# Side-chain requirements of a minibinder against a DUF1697 protein

The target is a DUF1697 domain-containing protein from Methanosarcinales. Its binding site combines a helix bearing hydrophobic side chains with neighbouring strands and loops rich in polar and charged groups.

Target sequence: MAQLGVAFVRGLNMFGQNSITVEEMRSLLIEIEDDSLHIIDLYRADNIIFEKTGIHYAEVGLRIQAVLYHLFGKEIMVTTRSFNTLNGLMNKIYGQDHQNL

Starting sequence of the 92-residue minibinder: MSELEAVRRFSRMLTQFYAGAEFLRVDAGNPKYRRKVDAIERRLDANPDDNDVFAGSFSEIVQILFDAAAAGVPGAERRLRALRRTIRALNQ

Folding the sequences together gives this model.
């Protein structure tokens, strides 16, 4: 069963370091796609929306880290979150910031 | 709202959250903010799947942005408003 998630890539396009366009990131991500992982969309170069089947969310993050390591020659931090985690997080965030809205 | 739209809205909020943190770490020009943000980001990176850690870290960044805006730090109010807008959109 395909499961929806988002990966966030940290530290891109900062102070002339780790420069990558959305088009370049899209091209790199093609190389990590297979039967277990499909890239659905990008928001900027640093938000990657994906579907996975039969692999853990951590594996998605590791694949993205590996391809970015080959490009930049250093570790680029990637976090992943499931749709269910996002729902729980949205509720917590909205409740915490409610009185400042 | 569909699952995909919810993920897209969350992506926008994440972008503004980290933009706010980066503003505090670098653009605000104050070592106090840099130290606080560095500690928060280390905790986030060490606990990538922990929703309580993320929500607490989010609250801390929002509070620091609010304090910076109240102190008149240039750009802090704009960062705070941008982040709040994405939070409100999550609930719509």
């Amino acid at each position: 069963m395909a499961q929806l998630g988002v990966a966030f890539v940290r530290g891109l396009n900062m102070f002339g370091q780790n420069s990558i366009t959305v088009e370049e990131m899209r091209s790199l991500l093609i190389e990590i796609e297979d039967d277990s992982l499909h890239i659905i969309d990008l928001y900027r170069a640093d938000n990657i929306i994906f579907e996975k089947t039969g692999i853990h969310y951590a594996e998605v993050g590791l694949r993205i880290q590996a391809v970015l390591y080959h490009l930049f020659g250093k570790e680029i931090m990637v976090t992943t979150r499931s749709f269910n985690t996002l729902n729980g997080l949205m509720n917590k965030i909205y409740g915490q910031d409610h009185q400042n809205l | 709202m569909s699952e995909l739209e919810a993920v897209r809205r969350f992506s926008r909020m994440l972008t503004q959250f980290y933009a706010g943190a980066e503003f505090l770490r670098v653009d605000a020009g104050n070592p106090k903010y840099r130290r606080k943000v560095d500690a928060i980001e280390r905790r986030l990176d060490a606990n990538p799947d922990d929703n309580d850690v993320f929500a607490g870290s989010f609250s801390e960044i929002v509070q620091i942005l609010f304090d910076a805006a109240a102190a008149g730090v240039p750009g802090a109010e704009r960062r705070l408003r941008a982040l709040r807008r994405t939070i409100r959109a999550l609930n719509q």

In the starting design, binder helix 1 lies across the site, touching target Phe8, Tyr43, Asn47 and Phe83, among others. Helix 2 pairs acidic residues with target Arg10, while helices 3 and 4 rest against the target helix around Leu89 and Ile93. All structures, and all judgements of whether a mutation helps, harms or preserves binding, are computed rather than measured. Each design is made from, and compared with, the best so far, called the incumbent.

## 1. Phe10Met

Phe10Met leaves predicted binding essentially unchanged, and the starting design remains the incumbent. From helix 1, the phenylalanine lies against target Arg81, Leu86, Leu89 and Met90, whereas methionine reaches only Leu86 and Met90. A flexible hydrophobic chain apparently covers enough of this patch to substitute for the ring.

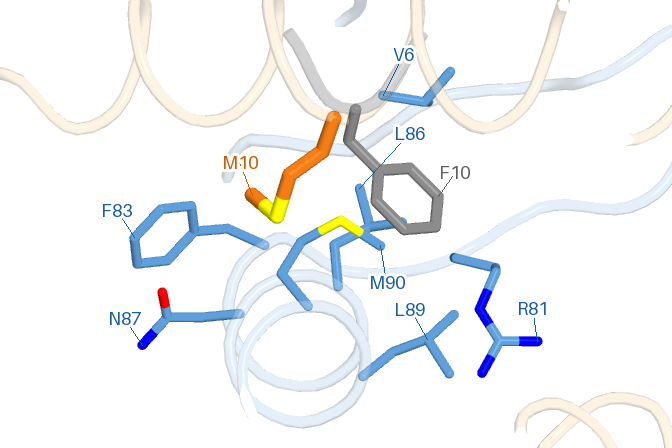
Phe10Met near target Leu86, Leu89 and Met90, with the old side chain gray, the new one orange and target residues blue. Dashes in these pictures mark polar contacts in a single prediction; the text goes by what most predictions agree on, which may be fewer bonds.

## 2. Leu14Gln/Arg25Met/Phe54Lys/Arg84Val

Leu14Gln/Arg25Met/Phe54Lys/Arg84Val ranks far worse and is discarded. The binder cannot be placed reliably, so only the former contacts are informative. Binder Leu14 touched target Phe8, and binder Phe54 covered target Leu89 and Ile93, while the arginines had little or no contact. Putting polar groups at hydrophobic contacts is a plausible cause, although no mutation is isolated.

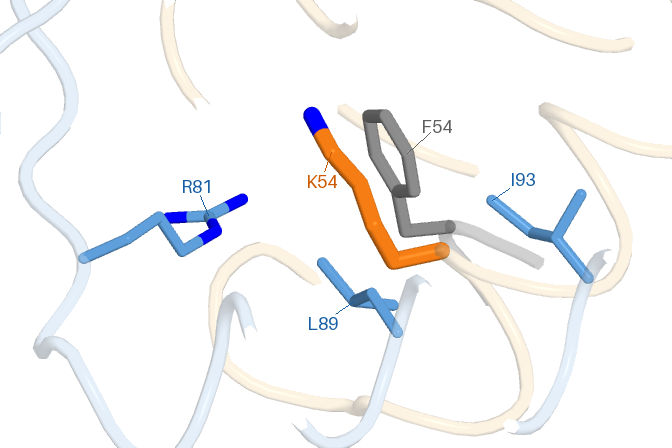
Phe54Lys with target Arg81, Leu89 and Ile93.

## 3. Leu14Arg

Leu14Arg is predicted to strengthen binding greatly, and this design becomes the incumbent. Like leucine, the arginine on helix 1 rests against target Phe8, but it adds a salt bridge to target Asp46 and hydrogen bonds to Asn47 and the backbones of Val9 and Asp46. Arginine probably suits this mixed site because its aliphatic stem preserves the packing while its charged tip reaches polar partners that leucine cannot engage.

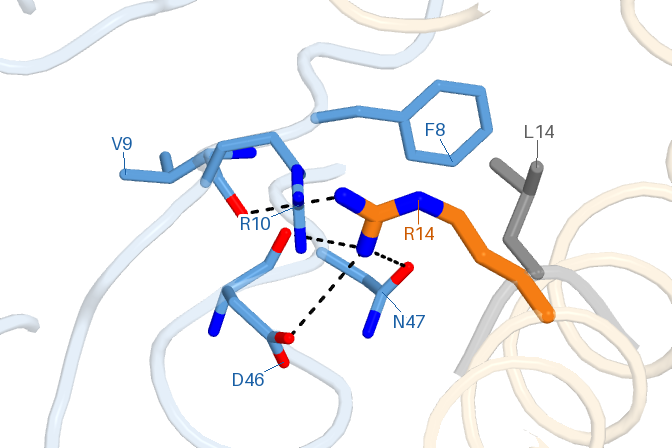
Leu14Arg among target Phe8, Val9, Asp46 and Asn47.

## 4. Thr15Ser/Asn51Gly/Ser59Arg/Ile87Leu

With Thr15Ser/Asn51Gly/Ser59Arg/Ile87Leu, computed binding goes down sharply. Glycine in helix 3 gives up the asparagine's hydrogen bonds to target Arg81 and the Thr85 backbone, and binder Leu87 only grazes target Ile93 and Asp97, where isoleucine packed. New hydrogen bonds from binder Ser15 to target Arg44 and from binder Arg59 to target Gln96 do not compensate. Glycine may also destabilize the helix, but its share of the loss cannot be separated.

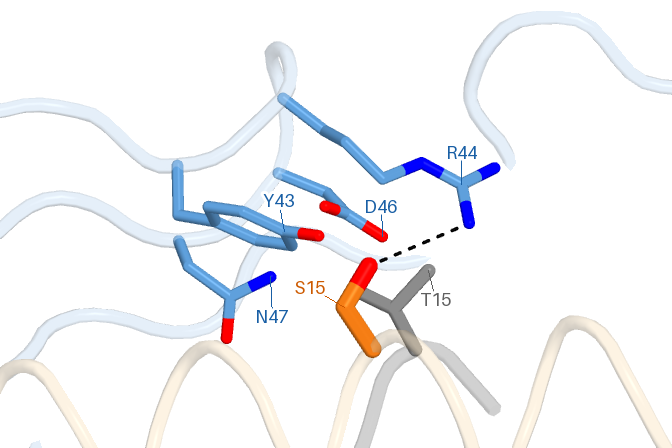
Thr15Ser beside target Tyr43 and Arg44.

## 5. Ser11Arg

Ser11Arg is expected to reduce affinity substantially. The small serine on helix 1 sits against target Tyr43 and Asn47. Arginine keeps the former and reaches target Asp41 and Ile49, but binder Arg14 loses its hydrogen bond to the target Val9 backbone. Despite the salt bridge gained with Asp41, the long side chain seems to disturb how the helix is seated.

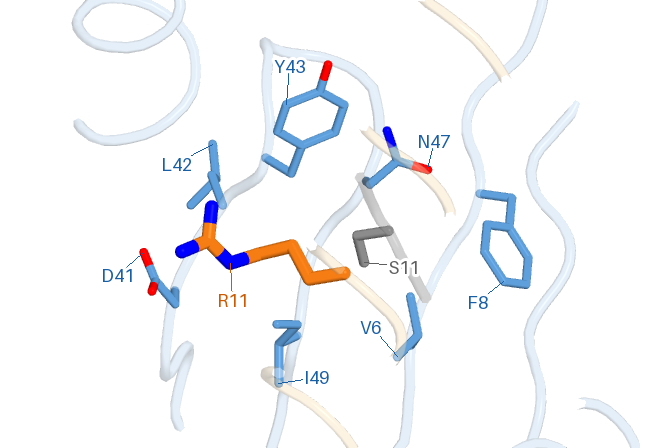
Ser11Arg with target Asp41, Tyr43, Asn47 and Ile49.

## 6. Phe58Val/Phe66Arg

Predicted binding is improved by Phe58Val/Phe66Arg, and both helix 3 mutations are carried forward. Valine maintains the contact with target Ile93, so a ring appears unnecessary at position 58. Binder Arg66 forms a hydrogen bond to the backbone of target Asn100, where phenylalanine had no consistent partner. This added reach may explain the gain, though either mutation could contribute.

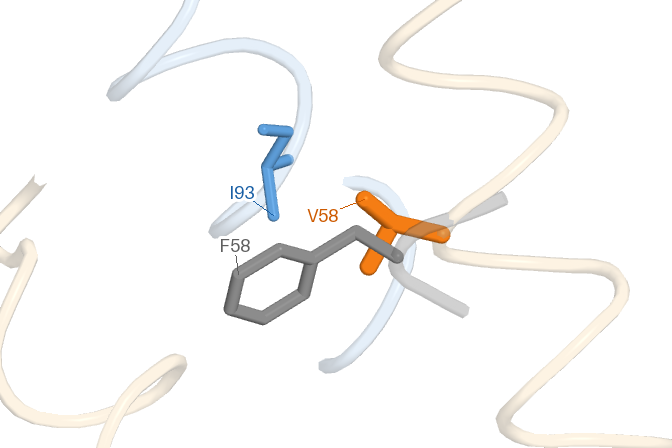
Phe58Val next to target Ile93.

## 7. Leu4Glu/Pro48Leu/Asp49Gln/Gly56Asp

Leu4Glu/Pro48Leu/Asp49Gln/Gly56Asp ranks better and replaces the incumbent. In the loop before helix 3, binder Leu48 keeps proline's contact with target Met77, adds packing against Arg10 and makes a backbone hydrogen bond to Arg81. Binder Gln49 lies against target Thr79 and bonds to the Thr80 backbone, both of which aspartate scarcely reached.

Binder Asp56 gains a hydrogen bond to target Gln96, while position 4 remains peripheral. Longer side chains appear to close gaps along the interface, but the credit belongs to the set.

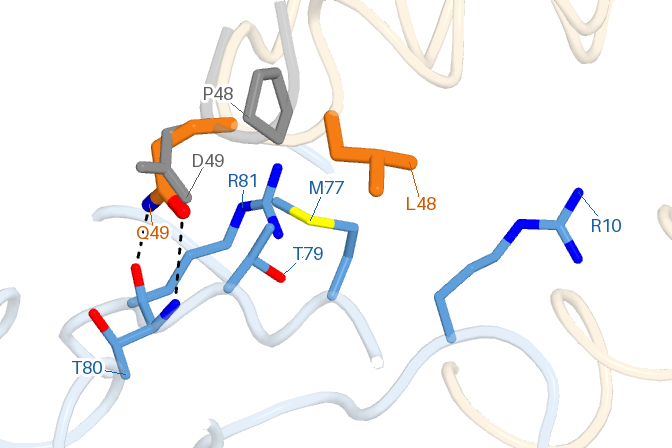
Pro48Leu/Asp49Gln alongside target Arg10, Met77, Thr79, Thr80 and Arg81.

## 8. Ser11Thr/Ala55Ser

Ser11Thr/Ala55Ser ranks level with the incumbent and is not adopted. Threonine packs against target Tyr43 and Asn47 but lacks serine's hydrogen bond to the latter. Binder Ser55 stays against target Lys92, exchanging a backbone hydrogen bond to Gln96 for contact with Ile93. These conservative changes may be individually minor or may offset each other.

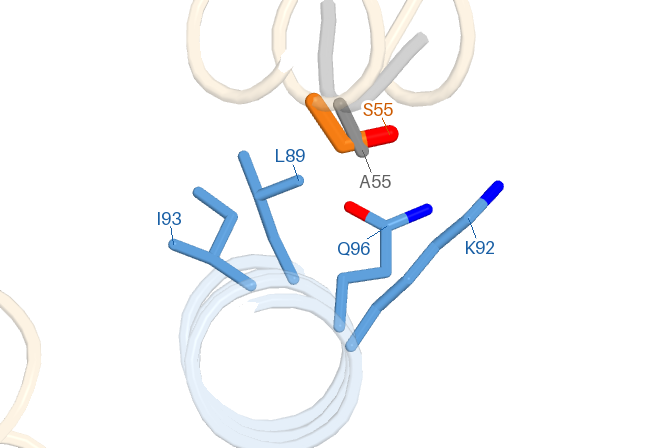
Ala55Ser near target Lys92, Ile93 and Gln96.

## 9. Asn91Arg

Computed binding holds steady with Asn91Arg. Near the binder's C terminus, both side chains lean on target Tyr94, and arginine also touches the target's own Asn91. It finds no salt bridge there, which may be why the added charge brings no advantage.

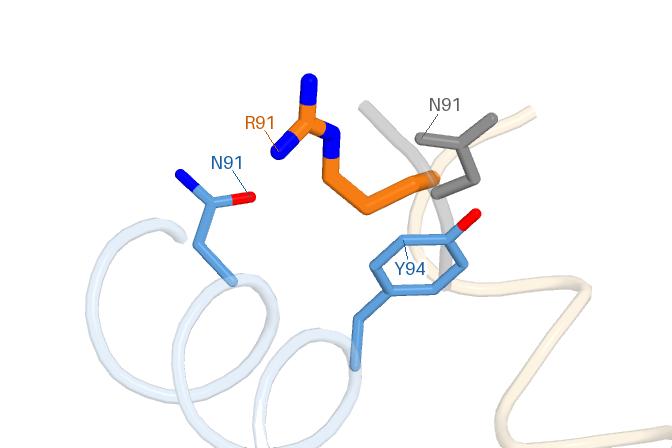
Binder mutation Asn91Arg with target Asn91 and Tyr94.

## 10. Ser11Val/Gln49Asp/Asn51Asp/Ser59Lys

Ser11Val/Gln49Asp/Asn51Asp/Ser59Lys is predicted to weaken binding. Both aspartates form salt bridges with target Arg81, but the amides' hydrogen bonds to the target backbone at Thr80 and Thr85 disappear. Valine cannot replace serine's bond to target Asn47, and lysine merely brushes target Gln96, to which binder Ser59 was bonded. Charge pairing seems insufficient to repay these scattered losses.

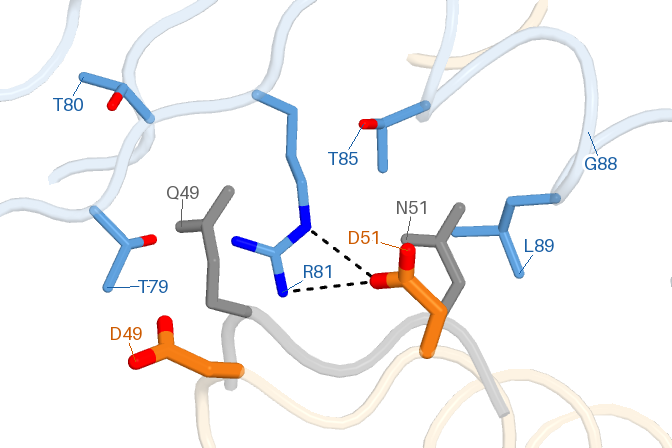
Gln49Asp/Asn51Asp around target Thr80, Arg81 and Thr85.

## 11. Ser11Val/Gln49Asp/Asn51Gly/Asn91Arg

For Ser11Val/Gln49Asp/Asn51Gly/Asn91Arg, predicted binding is reduced. The binder shifts on the target, with valine adding contact to target Val6, aspartate pairing with target Arg81 and arginine bonding to the target Ile93 backbone. As in design 10, the hydrogen bonds of binder Ser11, Gln49 and Asn51 are missing, which suggests a shared cause.

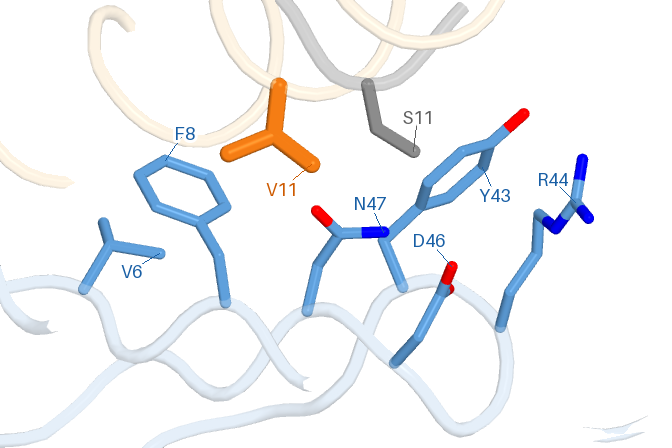
Ser11Val amid target Val6, Tyr43 and Asn47.

## 12. Glu22His

Glu22His has no appreciable effect on predicted binding. Glutamate and histidine both lie against Phe15 in a target loop, and no other contact changes. This helix 1 position appears not to depend on a negative charge.

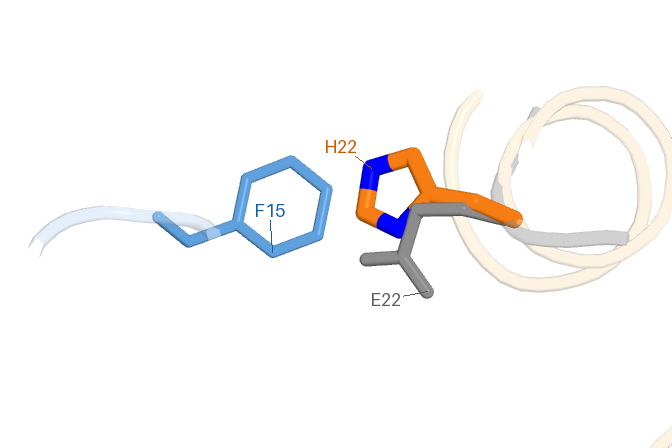
Glu22His beside target Phe15.

## 13. Ile87Leu

On its own, Ile87Leu ranks about the same as the incumbent. The helix 4 leucine retains contact with target Asp97 but loses isoleucine's packing against Ile93. This tolerance hints that the other mutations drove the loss in design 4, although the background has since changed.

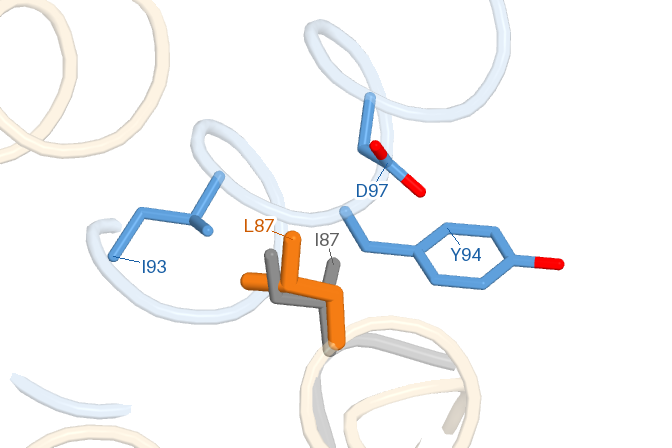
Ile87Leu with target Ile93, Tyr94 and Asp97.

## 14. Ala6Ile/Gln49Asp/Ile87Leu/Asn91Arg

Computed binding goes down with Ala6Ile/Gln49Asp/Ile87Leu/Asn91Arg. Isoleucine extends alanine's contact with target Met90 to Phe83 and Leu86, whereas aspartate loses glutamine's grip on target Thr79 and the Thr80 backbone. Binder Leu87 and Arg91 still touch target Asp97 and Tyr94, respectively. Each of those two mutations is neutral alone, so suspicion falls on position 6, position 49 or the combination.

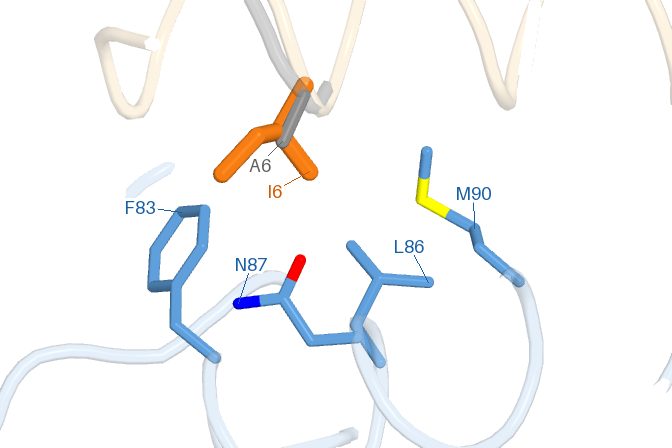
Ala6Ile near target Phe83, Leu86 and Met90.

## 15. Glu4Asn

Expected affinity is unchanged by Glu4Asn. Glutamate, near the start of helix 1, hardly reaches target Ile49, while asparagine forms a hydrogen bond with target Asp41. At the rim of an interface, such a bond may be worth little more than the bonds to water that it replaces.

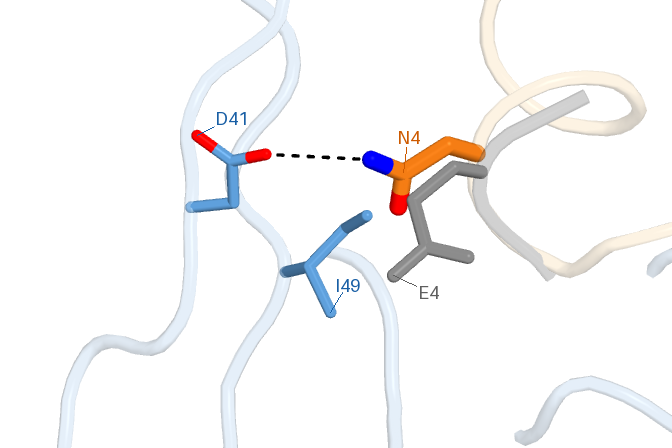
Glu4Asn with target Asp41 and Ile49.

## 16. Ala6Ile

Ala6Ile alone neither raises nor lowers computed binding appreciably. Isoleucine again adds target Phe83 and Leu86 to the Met90 contact, and the contacts do not explain why this brings no benefit. Gln49Asp is now the likeliest source of the loss in design 14, though an effect of combining mutations remains possible.

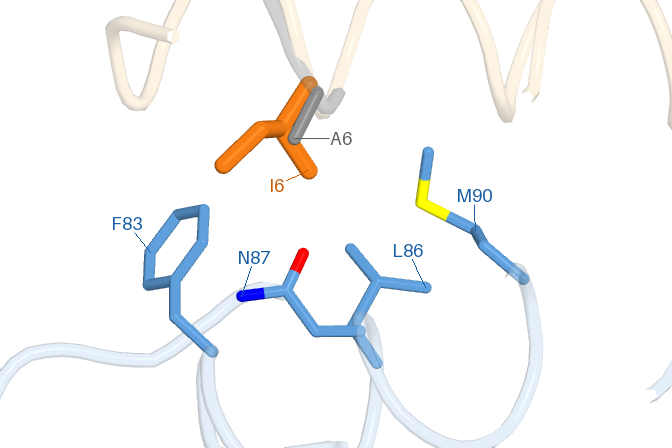
Ala6Ile facing target Phe83, Leu86, Asn87 and Met90.

## 17. Ala6Val/Ser11Val/Ile61Leu/Leu90Ala

Ala6Val/Ser11Val/Ile61Leu/Leu90Ala is predicted to weaken binding severely. Shortening binder Leu90 on helix 4 removes its contact with target Ile93, leaving only Met90, and binder Val11 again lacks the hydrogen bond to target Asn47. Binder Val6 meets target Phe83 and Asn87 instead of Met90, while position 61 has no stable target contact in either form. Lost packing and a lost polar bond may act together, and changes within the binder cannot be excluded.

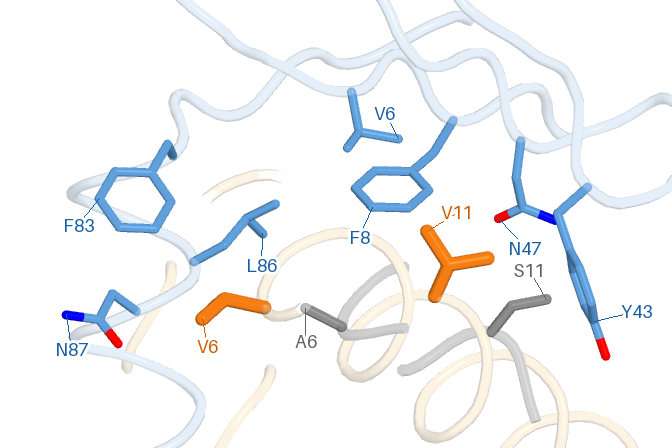
Ala6Val/Ser11Val with target Tyr43, Asn47, Phe83 and Asn87.

## The best design and the target's preferences

Design 7 is the best overall. It carries Leu4Glu/Leu14Arg/Pro48Leu/Asp49Gln/Gly56Asp/Phe58Val/Phe66Arg, ranks far better than the start and has a confidently predicted interface.

Its sequence is: MSEEEAVRRFSRMRTQFYAGAEFLRVDAGNPKYRRKVDAIERRLDANLQDNDVFADSVSEIVQILRDAAAAGVPGAERRLRALRRTIRALNQ

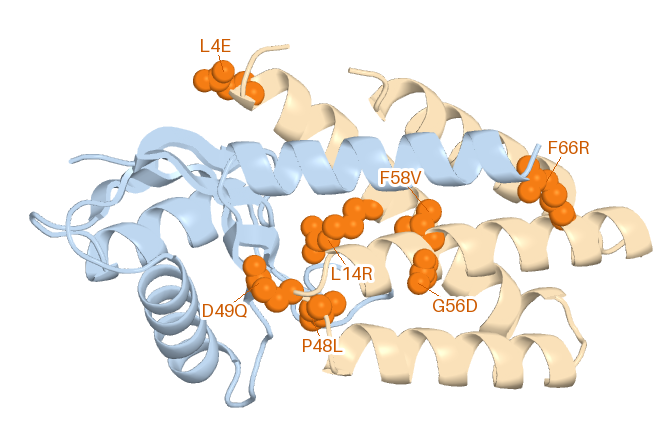
The final complex, with the target pale blue, the binder pale orange and side chains that differ from the start as orange spheres.

The predictions most clearly favor arginine at binder position 14, where it combines packing against target Phe8 with polar bonds to Asp46 and the Val9 backbone. Nearby, position 11 suits a small hydroxyl side chain facing target Tyr43 and Asn47. Arginine there is strongly disfavored, and valine appears only in combinations that rank worse.

Along the target helix, the favored design covers Leu86, Leu89, Met90 and Ile93 with hydrophobic residues at binder positions 10, 54, 58, 87 and 90. Methionine at 10 and leucine at 87 are tolerated, whereas lysine at 54 and alanine at 90 accompany large predicted losses. Evidence from combined mutations also favors binder Leu48 against target Met77, the neutral amides Gln49 and Asn51 bonding to the target backbone, and binder Asp56 and Arg66 reaching target Gln96 and Asn100.

The predictions therefore argue against aspartate at binder position 49 and against giving up the amide at 51, even in exchange for a salt bridge. They show no gain from the single mutations at positions 4, 6, 22 and 91, and favor preserving hydrophobic coverage together with well-placed hydrogen bonds over simply adding contacts.